The target is aminodeoxychorismate lyase, an enzyme of folate biosynthesis. The site is made mostly of loops, with some strand and helix residues, and mixes hydrophobic side chains with charged ones.

Target sequence: MIIFVNGQYVNAKHAVISPYDHGYLYGLGVFETFRIYEGHPFLFNDHYNRLNRAVRELNISWSMSKEEVLAVLEELLERNDLRNAYVRFNVSAGVGEIGLQTEEYTSPTTIVFIKSLPVQDEVIEKTGVILKQTRNTPEGMFRLKSHHYLNNILGKREIGADPDQEGIFLTKEGHVAEGIVSNVFFVKDRRLCTPSLETGILNGITREFVLCMAETYGIQSNVGLFTEDDLFTSEEVFVTNSIQEIVPIKQIGDVVYKGKQGEITSFLAQEYKVYRKTLWKNDELKGMNTLGSAKHQV

We start from this 74-residue minibinder: SSGRKLNRSEQLKEAAGKAGKFIRENPDATNDEILDKVRQLLKESEKKHGNVRFTEDDAEDLWMIVLRDVLSDQ

Every structure and binding outcome here is a computed prediction, and none is a measurement.

The binder's third helix makes most of the contact, with help from the other two helices and the tail. Each trial alters the template, meaning the best design so far, and is compared with it.

Q: Does K13V, in the binder's first helix, impair predicted binding?

A: No, predicted binding is left intact. The lysine forms a salt bridge with target D162 and rests against it, while valine keeps only the packing. A backbone hydrogen bond from binder Q74 to target K145 also goes, so both polar links seem dispensable. The template is unchanged.

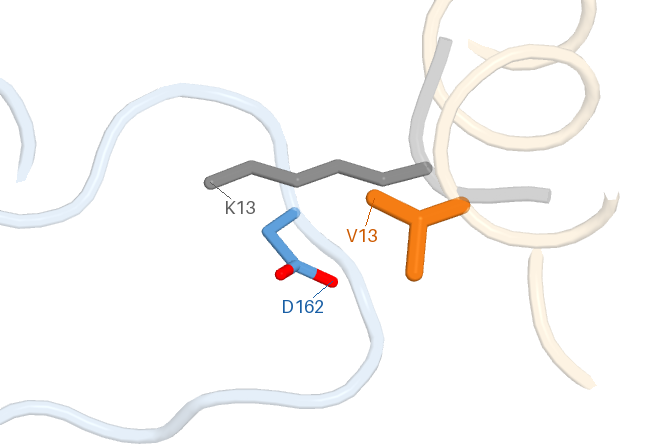
K13V beside target D162, with the old side chain gray, the new one orange and target residues blue. In every panel, a dashed line is a polar contact in that particular model; the description keeps to bonds found in a majority of the models.

Q: With S72P, in the binder's tail, is modelled binding tightened or loosened?

A: Loosened greatly, by the look of the prediction. Serine nestles against target V181 and Q244, but with proline the binder cannot be placed reliably. Proline restricts the backbone and lacks an amide hydrogen, which may keep the tail from fitting. We keep serine.

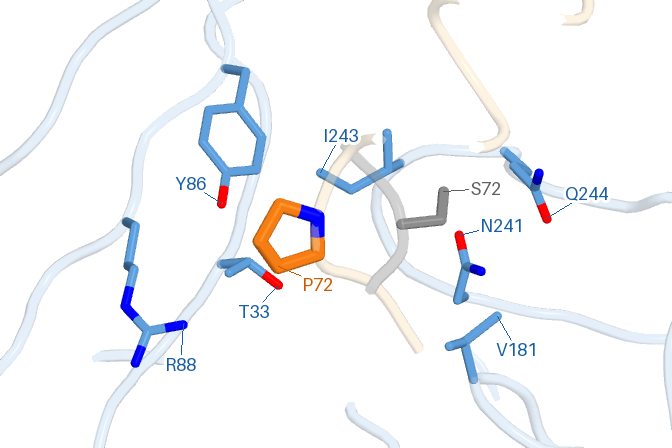
S72P, overlaid on the earlier design's pose, among target residues including V181, I243 and Q244.

Q: Consider P27E, in the loop after the binder's first helix. Does it raise, lower or preserve predicted binding?

A: It is predicted to preserve it. Proline only grazes target K115, and glutamate only brushes target M1, A12 and K115. A nearby opposite charge does not guarantee a salt bridge. Proline stays.

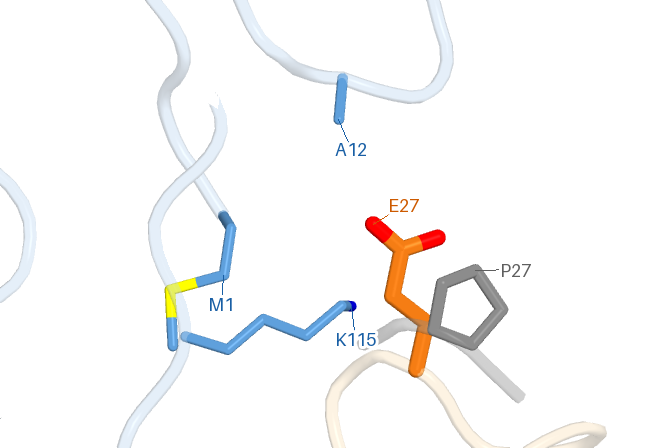
P27E near target M1, A12 and K115.

Q: Could you tell me whether V66A, in the third helix, loses or gains predicted affinity relative to the template?

A: Neither, as computed. Valine hardly reaches target P163, and alanine makes no consistent contact, so there was probably little to lose. The replacement is not kept.

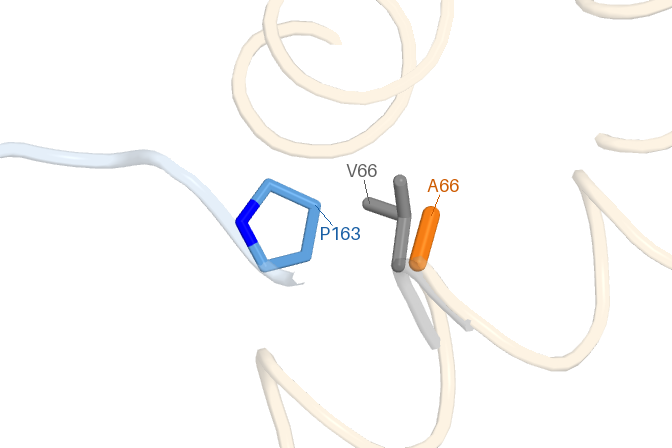
V66A near target P163.

Q: Is M64V, in the same helix, expected to impair binding?

A: No, expected binding is about the same. Methionine lies against target P118 and Q120, and valine reaches both as well. A shorter hydrophobic side chain apparently suffices, though the template retains methionine.

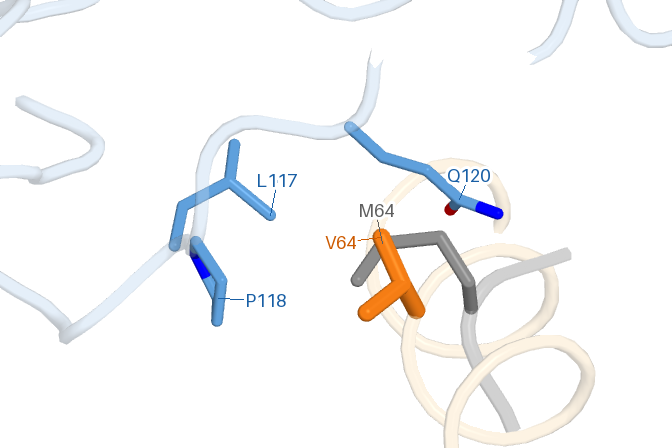
M64V with target L117, P118 and Q120.

Q: With R68K in the third helix and S72P in the tail, does the model tighten or loosen binding?

A: It predicts much looser binding. In the template, arginine leans on target Q244 and hydrogen-bonds to its backbone, while serine touches target V181 and Q244. The variant has no dependable placement to inspect. Proline alone was already very damaging, so we cannot judge the lysine. Neither is kept.

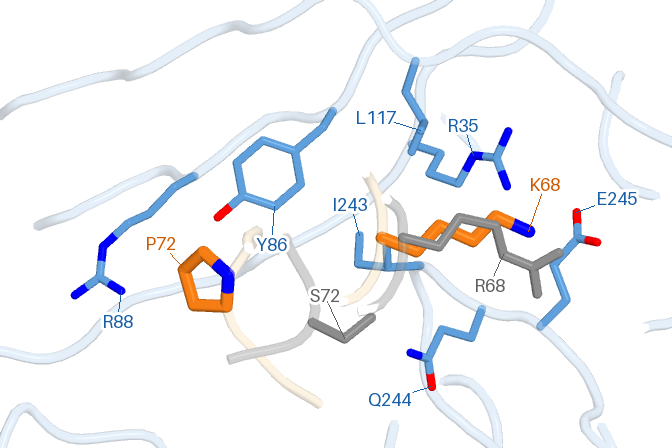
R68K and S72P among target residues including R35, Y86, R88 and Q244.

Q: Consider D28L, in the loop before the second helix, together with R68F. Does the pair raise, lower or preserve computed binding?

A: Computed binding is preserved. Aspartate's hydrogen bond to the backbone of target M1 gives way to leucine packing against the target's A12 and K13. Phenylalanine loses arginine's hydrogen bond to target Q244, but removes a positive charge near target R35 and lies against R35, L117 and Q244.

Elsewhere, binder N31 gains a hydrogen bond to the backbone of target S116, and binder I65 loses contact with target I124. Gains and losses may cancel. The template stands.

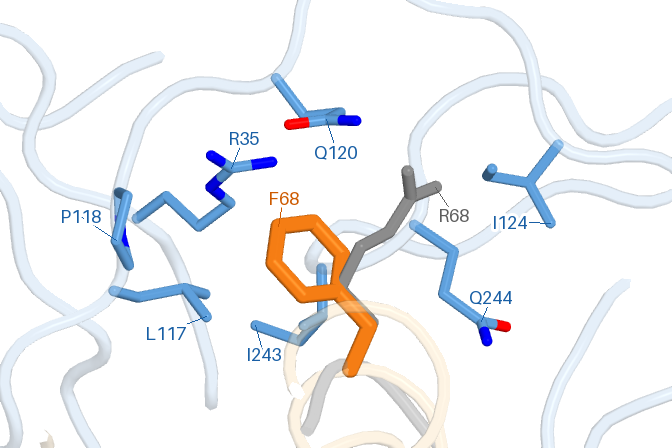
R68F among target residues including R35, L117 and Q244.

Q: Can anyone tell me whether the loop replacement P27T loses or gains modelled affinity?

A: Modelled affinity hardly moves. Where proline skimmed target K115, threonine's backbone hydrogen-bonds to it, and the backbones of binder Q74 and target V181 also pair up. These added bonds bring no evident benefit, and we again keep proline.

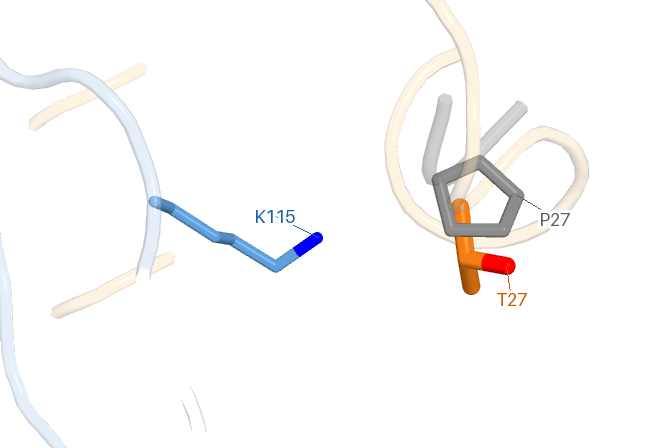
P27T beside target K115.

Q: Does I65K, in the third helix, impair predicted binding?

A: No, it improves predicted binding. Isoleucine sits against target I124 and P163. Lysine keeps both contacts and adds a salt bridge with target D164, although binder K13 loses its bridge to target D162. Lysine plausibly suits this spot because its hydrocarbon stem does the packing while its charged tip reaches the acidic loop. This variant becomes the template.

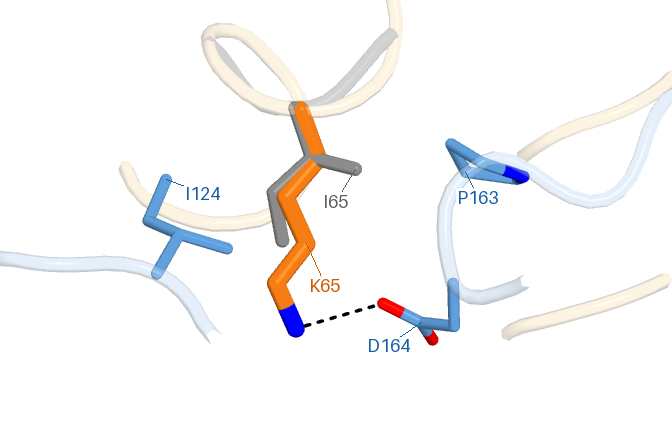
I65K with target I124, P163 and D164.

Q: With Q74H, at the binder's very end, is computed binding tightened or loosened?

A: Seemingly neither. Glutamine makes only glancing contact. Histidine settles against target V181, S182 and L202, hydrogen-bonds to target E178 and the S182 backbone, and uses its own backbone to bond with target K145 and Y149. The contacts do not explain why all this yields no gain. We keep glutamine.

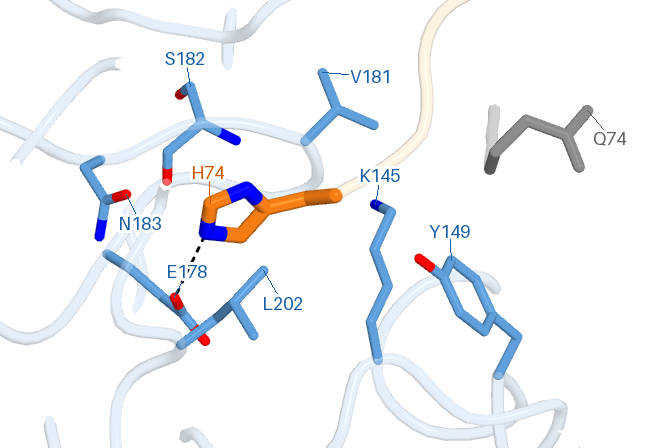
Q74H, with the old binder overlaid on the new pose, among target residues including K145, Y149, E178 and S182.

Q: Consider N31H in the second helix with D69E in the third. Do they raise, lower or preserve predicted binding?

A: They lower it sharply, in the prediction. Histidine keeps asparagine's hydrogen bond to target S116 and its contact with P118, and adds packing against S116. Glutamate keeps aspartate's salt bridge with target K156 and its contact with P163, adding a bridge to target K126 and a hydrogen bond to Q244.

Nothing in these contacts accounts for the drop. The larger side chains might strain the fit, but we cannot single out either. Both are set aside.

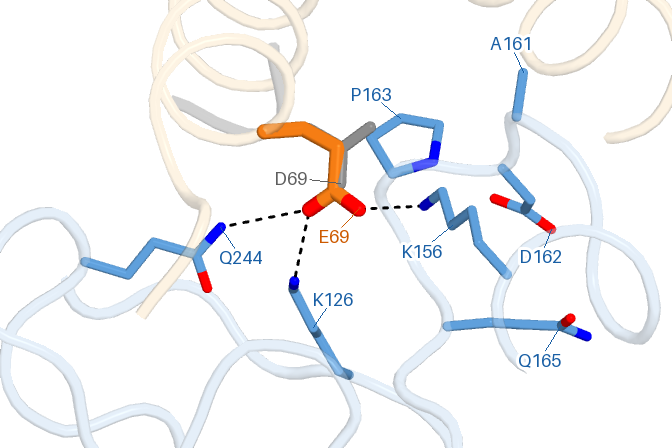
D69E among target residues including K126, K156, P163 and Q244.

Q: Would you tell me whether S9K with K13V, both in the first helix, loses or gains expected affinity?

A: It is expected to gain affinity. Serine has no lasting contact, whereas the new lysine forms salt bridges with target D162 and D164. Valine rests on D162 as its predecessor did, and binder S72 loses its packing against target Q244.

The new bridges are a likely explanation, since K13V was neutral on the earlier template, but S9K is not tested alone. Both replacements join I65K in the template.

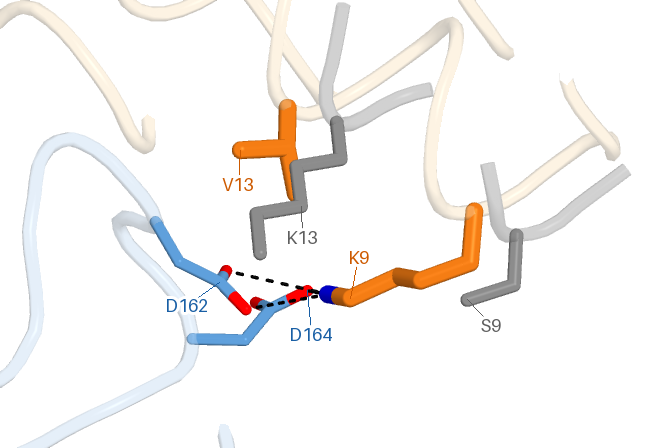
S9K and K13V beside target D162 and D164.

Q: Does D57K, in the third helix, impair modelled binding?

A: No, modelled binding stays about level. Aspartate has no stable partner on the target, while lysine forms a salt bridge with target E122. Perhaps that pairing barely repays the cost of shedding water. It is not carried forward.

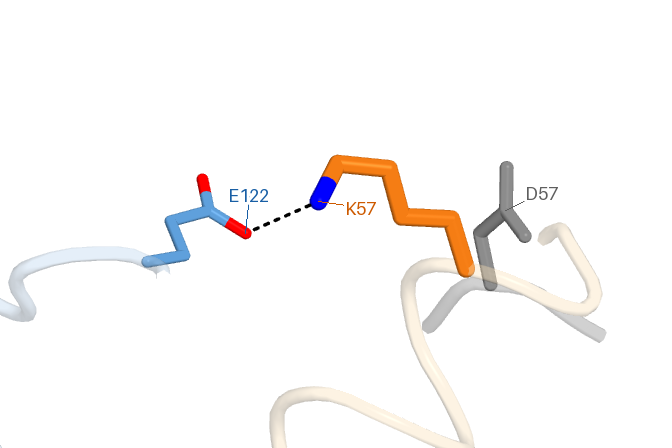
D57K beside target E122.

Q: With I34E, in the second helix, is predicted binding tightened or loosened?

A: Tightened, by the look of the model. Isoleucine scarcely meets target K115, but glutamate forms a salt bridge with it, and binder R68 gains contact with target I124. An acidic side chain seems the better match for this lysine. The replacement enters the template.

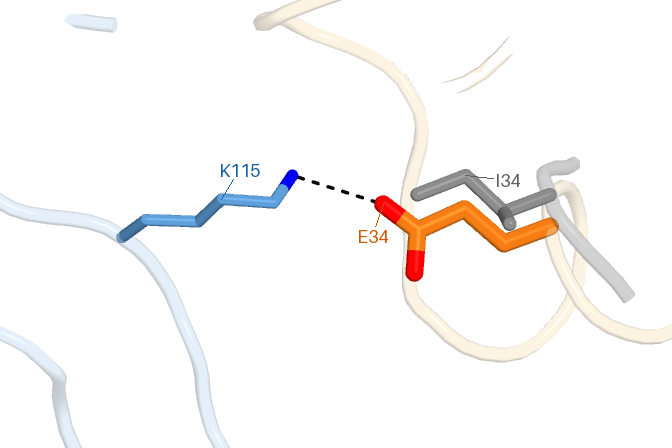
I34E beside target K115.

The best design overall carries S9K, K13V, I34E and I65K. It is predicted to bind far better than the start, and its interface is modelled with confidence.

Final sequence: SSGRKLNRKEQLVEAAGKAGKFIRENPDATNDEELDKVRQLLKESEKKHGNVRFTEDDAEDLWMKVLRDVLSDQ

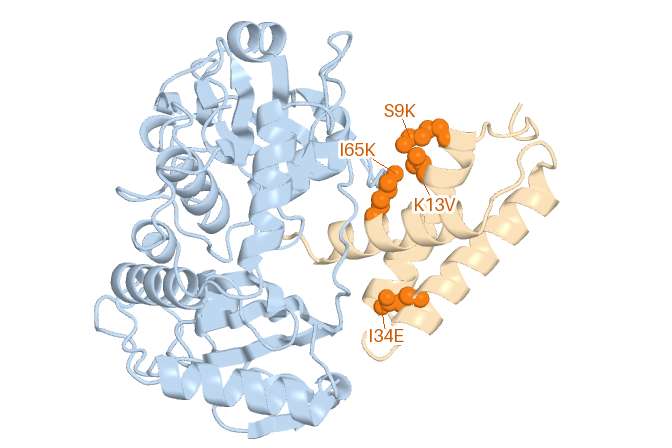
The final complex, with the target pale blue, the binder pale orange and side chains that differ from the start as orange spheres.

So what does this target want from a binder? The favored designs share a hydrophobic face on the third helix: binder W63 and M64 against target P118, and binder L67 and L71 against target K115 and L117. Valine also serves at position 64.

Around that face, the predictions favor complementary charges. Lysines at binder positions 9 and 65 meet the target's acidic D162 to D164 loop, where binder V13 and A16 supply packing. Glutamate at binder position 34 meets target K115, and binder D28, D69 and D73 pair with the target's K13, K156 and R88, respectively. Small polar residues complete the interface, with binder N31 hydrogen-bonding to target S116 and binder S72 to target Q244.

The predictions argue against proline at binder position 72 and against combining N31H with D69E. They are indifferent to the added contacts tried at binder positions 27, 57 and 74, so a new contact alone is no reason to expect tighter binding.